# Editing a nanobody against an archaeal PqqD family chaperone

The target is a PqqD family peptide modification chaperone from Candidatus Aenigmatarchaeota archaeon.

Target sequence: MLENKKPLLAKNLKIIEYVGILYATFDGERIWEIDRGTYAVMRMCDGKKTVKEIAKEIAEKIDSTVEDVLPTLERILTDLEKHKFITFL

Starting nanobody, numbered sequentially along the chain: QVQLQESGGGLVQAGGSLRLSCAASGRISDSLSMAWFRQTPGKEREFVAAIELILGEPLYADSVKGRLTISRGNAKNTVSLQMNVLKPDDTAVYYCAAISSKVDDGRDYWGQGTQVTVSS

Predicted complex (target, then binder):
Amino acid sequence: MLENKKPLLAKNLKIIEYVGILYATFDGERIWEIDRGTYAVMRMCDGKKTVKEIAKEIAEKIDSTVEDVLPTLERILTDLEKHKFITFL
Amino acid sequence: QVQLQESGGGLVQAGGSLRLSCAASGRISDSLSMAWFRQTPGKEREFVAAIELILGEPLYADSVKGRLTISRGNAKNTVSLQMNVLKPDDTAVYYCAAISSKVDDGRDYWGQGTQVTVSS
């Protein structure tokens, strides 16, 4: 179950802000635009919190439920893993 | 899907204040950032302010810094734009937007807009 895994943000990923837009890159040649909500999720990926624990924190902050947040969070994390922005421990 | 409804627009004298609200409904977790844009006739939409909903971090266009404050509203799933020291140049239709949480392109959601008119 993904919810029990511990996402960890890649240490070699760089975040650049330009004209109010956030970009992620490993080497400056390939860049991806990211939204600030996704960036906030990335900053929660410390390799210590489980996906479920992250979902609980988000649910509290946005006044929602874990049941509502967890599918969206898992989609975001799966997308981040596809881009090698995170790994699951 | 996220649906947005703006409120709080109206007519105000220069130097005055207004508070805009945007209420979100639907799958609100799909959008973890919300923004305000404005548009005058014949011009493109202009970014005004945004707030990231997990940490509450705001971002402002240079033209409105120090006068406008974006915040989470007290009502469930709302965001507010407090507008102070209003100028005639602030006259526009103000749109709320919900920014999809994505790495790739995705759909952002838009309200219908609320008119703000600042008289001199």

All structures and binding effects here come from building and scoring computer models, not from measurement.

## CDR contacts along the target's helices

The first mutant, I54N in CDR2, is predicted to be very harmful. In the starting design, our initial reference, Ile54 rests against the target's Ala40, Ile58 and Lys61. With asparagine the nanobody cannot be placed reliably, probably because a polar amide suits this largely nonpolar patch poorly.

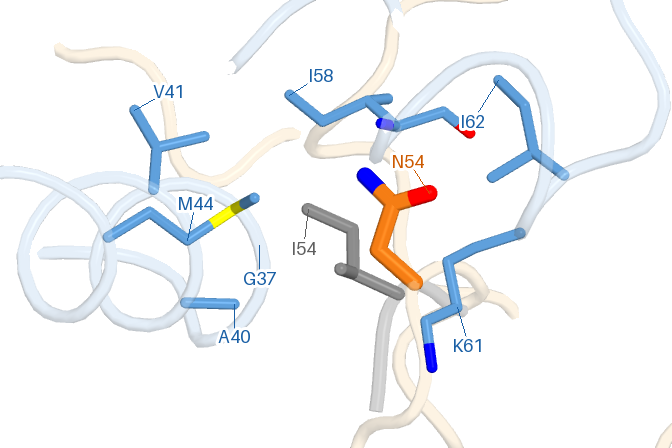
I54N overlaid on the reference pose, with the old side chain gray, the new one orange, and target residues including Ala40, Ile58 and Lys61 blue. Each close-up shows one of several predicted models, with close polar atoms joined by dashes; the text counts only contacts that most of the models share.

With S29A in CDR1, predicted affinity rises, and this mutant becomes the reference. Ser29 hydrogen-bonds to target Asp68 and Thr72, whereas alanine simply leans on target Val69, and the binder's Arg27 picks up a bond to Thr72. The hydroxyl thus seems dispensable.

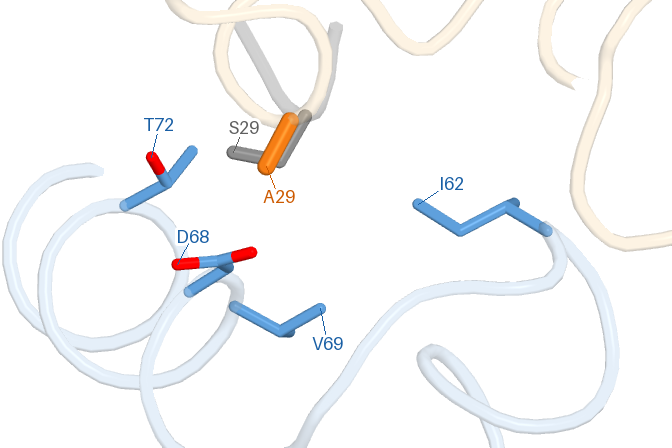
S29A beside target Asp68, Val69 and Thr72.

S101E in CDR3 is far inferior by the score. Ser101 hydrogen-bonds to target Asp35, touches Ile76 and bonds through its backbone to Arg75. The mutant has no dependable pose; a longer, negatively charged side chain may be unwelcome so near Asp35.

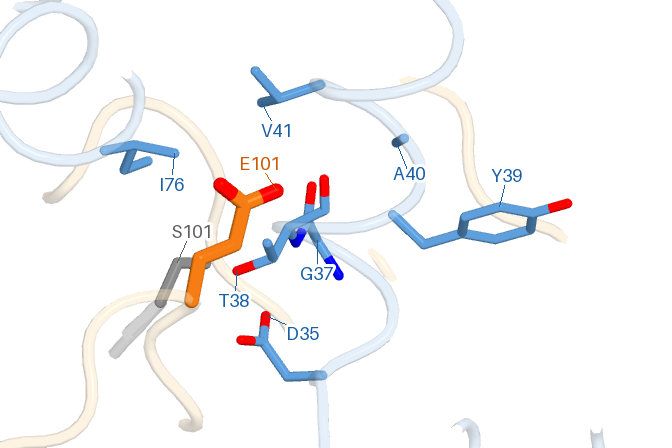
S101E overlaid on the reference pose, near target Asp35, Thr38 and Ile76.

Predicted affinity falls with I99F, also in CDR3. Isoleucine and phenylalanine both merely graze target Asp35, so the contacts do not explain the loss.

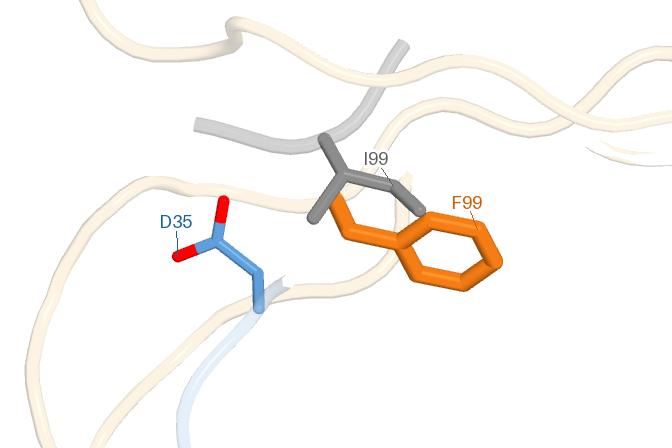
I99F next to target Asp35.

L32P in CDR1 makes the modelled interface deteriorate sharply. Leu32 lies over target Gly37, where the absence of a side chain leaves the helix surface open. Proline gives no trustworthy pose, perhaps because it reaches less far and constrains the loop's backbone.

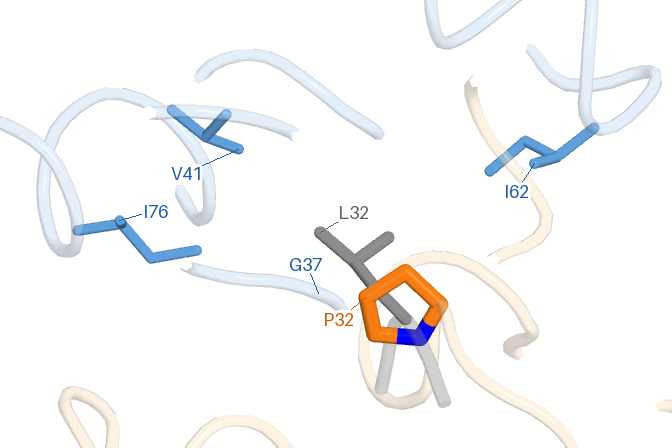
L32P with target Gly37, Val41, Ile62 and Ile76.

L53F in CDR2 is predicted to be strongly harmful. Leu53 only brushes target Lys61 and Ile62, and phenylalanine does settle against Ile62. However, binder Glu52 leaves target Ala40, and binder Glu57 loses its salt bridge to target Arg43. The ring seems to gain its contact at the expense of the rest of the loop.

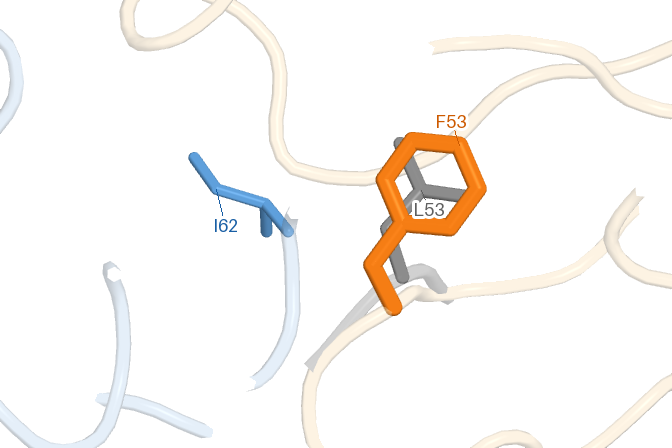
L53F beside target Ile62.

## CDR3 and CDR1 around target Thr72 and Gly37

The modelled interface improves with S101P, which joins S29A in the reference. Serine's hydrogen bond to target Asp35 goes, and the proline ring sits against target Thr72 and Ile76. Binder Ile99 now meets Asp35, and the backbones of binder Ala29 and Lys102 bond to target Thr72 and Thr38 respectively, although binder Arg27 lets go of Thr72. A compact, uncharged ring plausibly fits where glutamate does not, and may also steady CDR3.

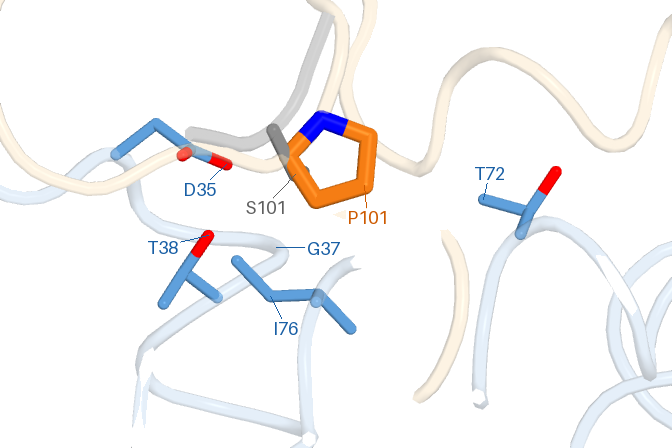
S101P among target Asp35, Thr38, Thr72 and Ile76.

L32N sends predicted affinity down steeply. The leucine covering target Gly37 is gone, and no convincing pose emerges. Asparagine is close to leucine in size, which points to polarity as the problem.

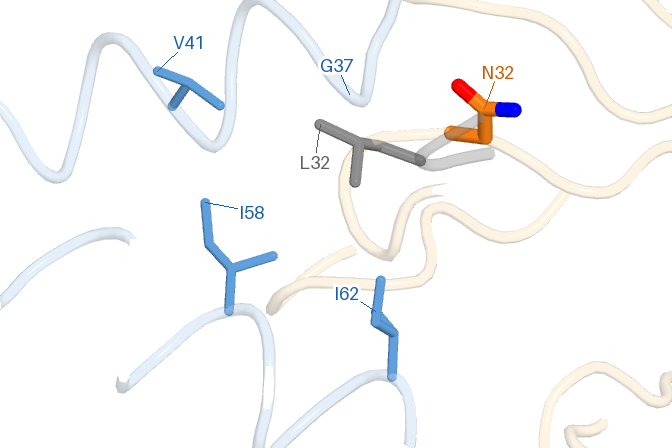
L32N overlaid on the reference pose, facing target Gly37, Val41, Ile58 and Ile62.

I28V in CDR1 is predicted to be harmless, but brings no clear gain and is not kept. Ile28 only skims target Ile62, Asp63 and Ser64, and valine makes no lasting contact, so there is apparently little to lose.

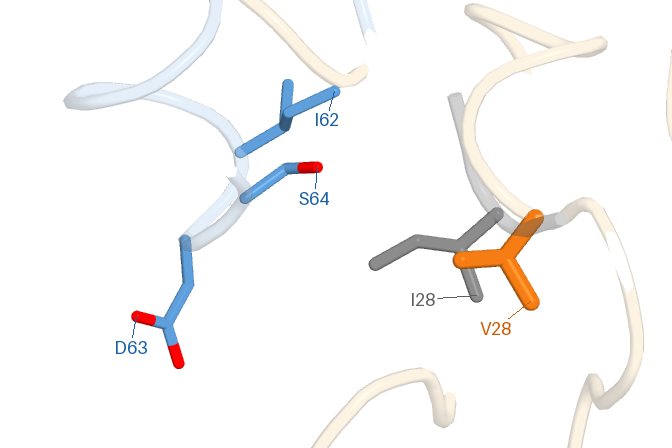
I28V near target Ile62, Asp63 and Ser64.

By the score, L32S is far inferior to the reference. Again the binding mode becomes uncertain once leucine no longer covers target Gly37. Serine is both small and polar, consistent with a need for nonpolar bulk here.

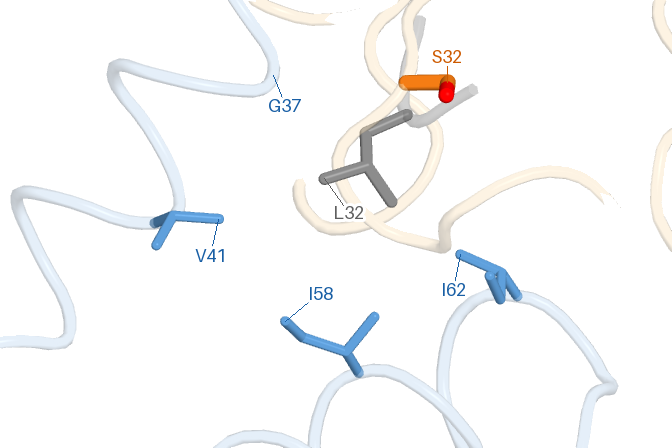
L32S overlaid on the reference pose, with target Gly37, Val41, Ile58 and Ile62.

With R27G in CDR1, the modelled interface deteriorates badly. Arg27 hydrogen-bonds to the backbone of target Asp68, while glycine holds on to nothing. The losses spread: binder Ala29 comes off Asp68, binder Pro101 off target Thr72, and binder Lys102 loses its backbone bond to target Asp35. The arginine may help seat both loops, though glycine's flexibility could also contribute.

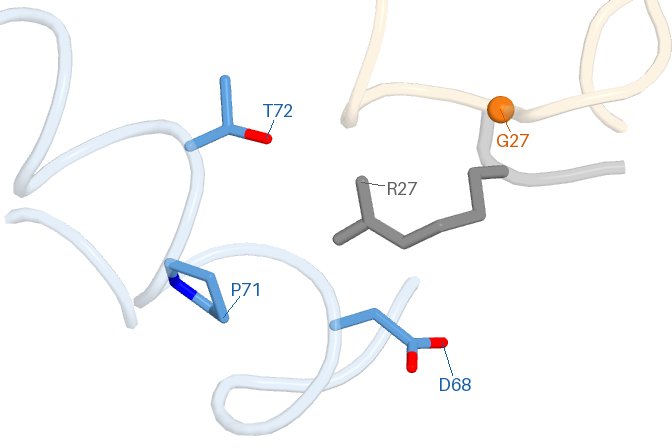
R27G beside target Asp68, Pro71 and Thr72.

L32F is predicted to be helpful and is carried forward with S29A and S101P. Where leucine engages only target Gly37, phenylalanine also reaches Val41, Ile58, Ile62 and Thr72. Next door, binder Ser33 gains a hydrogen bond to the Gly37 backbone, while binder Val103 loses contact with target Asp79. The ring appears to fill a hydrophobic hollow between the helices, which would also explain why proline, asparagine and serine fare so poorly.

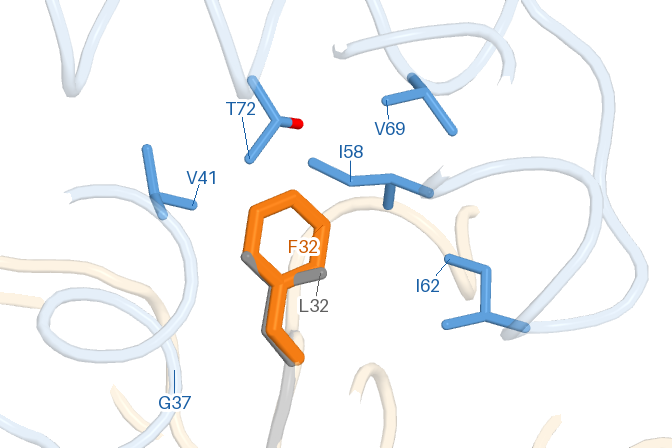
L32F among target Gly37, Val41, Ile58, Ile62 and Thr72.

## Polar contacts and the surface they surround

Predicted affinity falls with D30V in CDR1. Asp30 hydrogen-bonds to target Thr72, which valine's side chain cannot do. Other contacts shift too: binder Asp104 gains a salt bridge to target Arg75, for example, but binder Ser33, Ile99 and Pro101 lose their holds on target Gly37, Asp35 and Thr72 respectively. The gains apparently do not cover the losses.

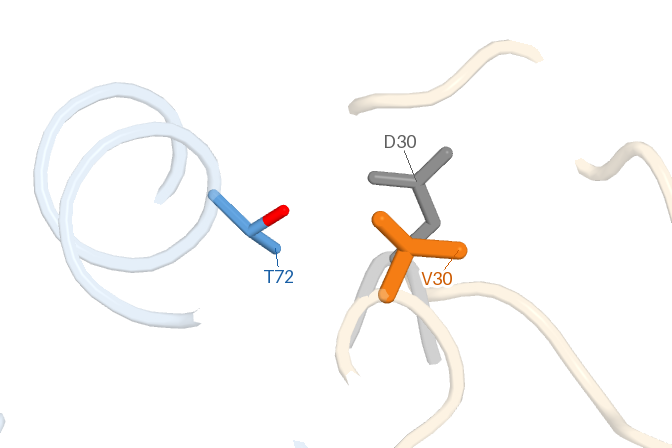
D30V next to target Thr72.

E57P in CDR2 is predicted to be severely harmful. Glu57 forms a salt bridge with target Arg43, and proline makes no stable contact. Binder Ser33 also loses its bond to target Gly37, though binder Ser100 gains one to target Arg75. The same salt bridge disappears in L53F, suggesting that it matters, but proline could be distorting the backbone as well.

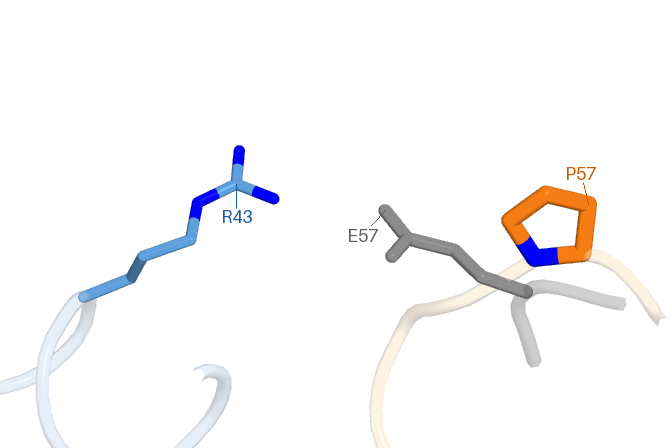
E57P beside target Arg43.

The A29Y mutant is much inferior by the score. Ala29 tucks against target Asp68 and Val69 with its backbone bonded to Thr72, whereas tyrosine hardly reaches Thr72. Despite some new contacts elsewhere, binder Arg27 loses its bond to the Asp68 backbone, and binder Ile99 and Pro101 lose packing. Position 29 probably has to stay small for CDR1 to lie close to this helix.

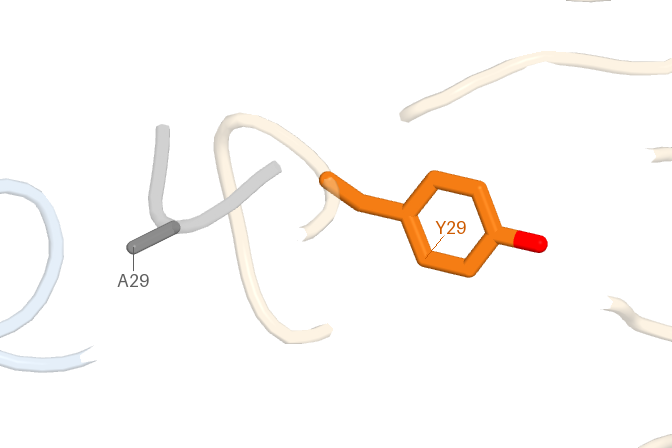
A29Y, with the reference binder overlaid on the mutant's pose and no target residue near enough to draw.

R27M causes a large fall in predicted affinity. In the current reference, Arg27 both bonds to the backbone of target Asp68 and pairs with its carboxylate; methionine finds no persistent contact. Since a long neutral side chain suffers as glycine does, the charged guanidinium group is likely what counts.

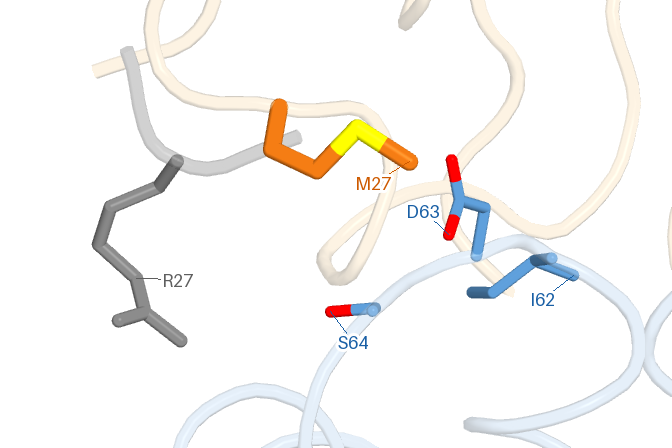
R27M, with the reference binder overlaid on the mutant's pose, near target Ile62, Asp63 and Ser64.

The modelled interface deteriorates with D104S in CDR3. Asp104 lies against target Trp32 and bonds to the backbone of target Glu33 through both its main chain and its side chain. Serine instead touches target Arg75 and bonds to Asp79. New packing appears elsewhere, but binder Ser33, Ile99 and Pro101 each lose contact with a target partner. Aspartate may serve to tether CDR3 along the target's loop.

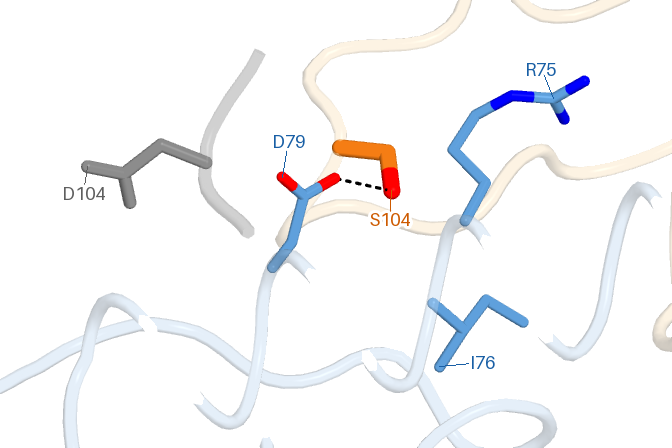
D104S, with the reference binder overlaid on the mutant's pose, near target Arg75, Ile76 and Asp79.

F32Y is predicted to be highly harmful. Phe32 nestles among target Gly37, Val41, Ile58, Ile62 and Thr72, yet adding just a hydroxyl leaves the complex without a reliable pose. Presumably the hollow has no room for that group, or no well-placed partner for it.

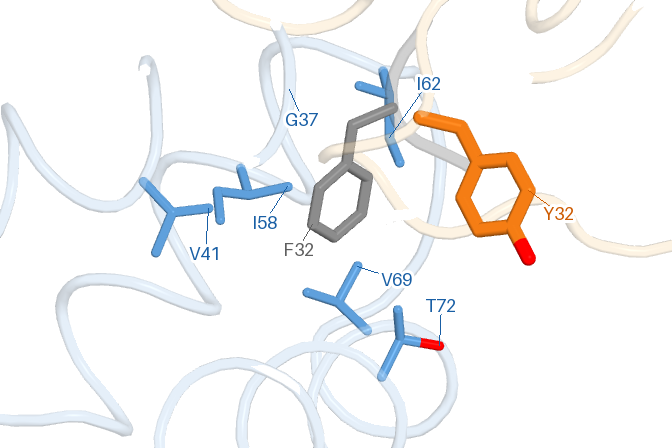
F32Y overlaid on the reference pose, among target Gly37, Val41, Ile58, Ile62 and Thr72.

## The whole interface

The best design carries S29A, L32F and S101P. It is far superior to the start by the score, and its interface is modelled with confidence.

Final sequence: QVQLQESGGGLVQAGGSLRLSCAASGRIADSFSMAWFRQTPGKEREFVAAIELILGEPLYADSVKGRLTISRGNAKNTVSLQMNVLKPDDTAVYYCAAISPKVDDGRDYWGQGTQVTVSS

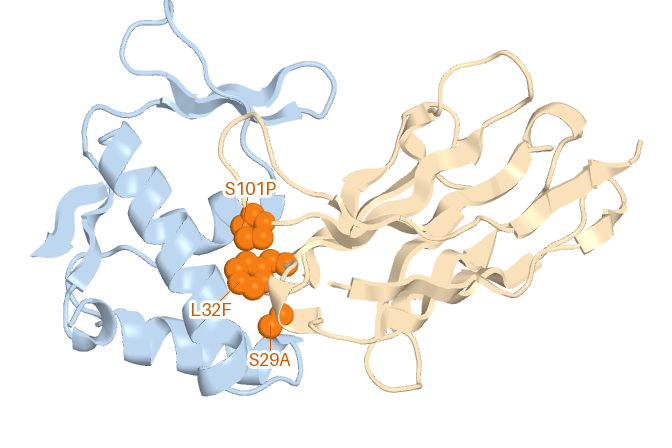
The final complex, with the target pale blue, the binder pale orange, and the side chains changed by S29A, L32F and S101P as orange spheres.

The predictions favor a closely fitted nonpolar centre. Binder position 32 does best with phenylalanine, reaching from target Gly37 to Val41, Ile58 and Ile62. Around it, they prefer hydrophobic Ile54 against target Ala40 and Ile58, small Ala29 against target Val69, and compact Pro101 against target Thr72 and Ile76. Binder Val103 adds packing with target Trp32, His83 and Phe85, though no mutant tests it.

They also favor keeping the surrounding polar partners: binder Arg27 with target Asp68, binder Asp30 with target Thr72, binder Glu57 with target Arg43, and binder Asp104 with the backbone of target Glu33. On this computed evidence, the things to avoid in the binder are removing those partners, putting proline or a polar group at 32, asparagine at 54 or glutamate at 101, and adding aromatic bulk at 29, 53 or 99.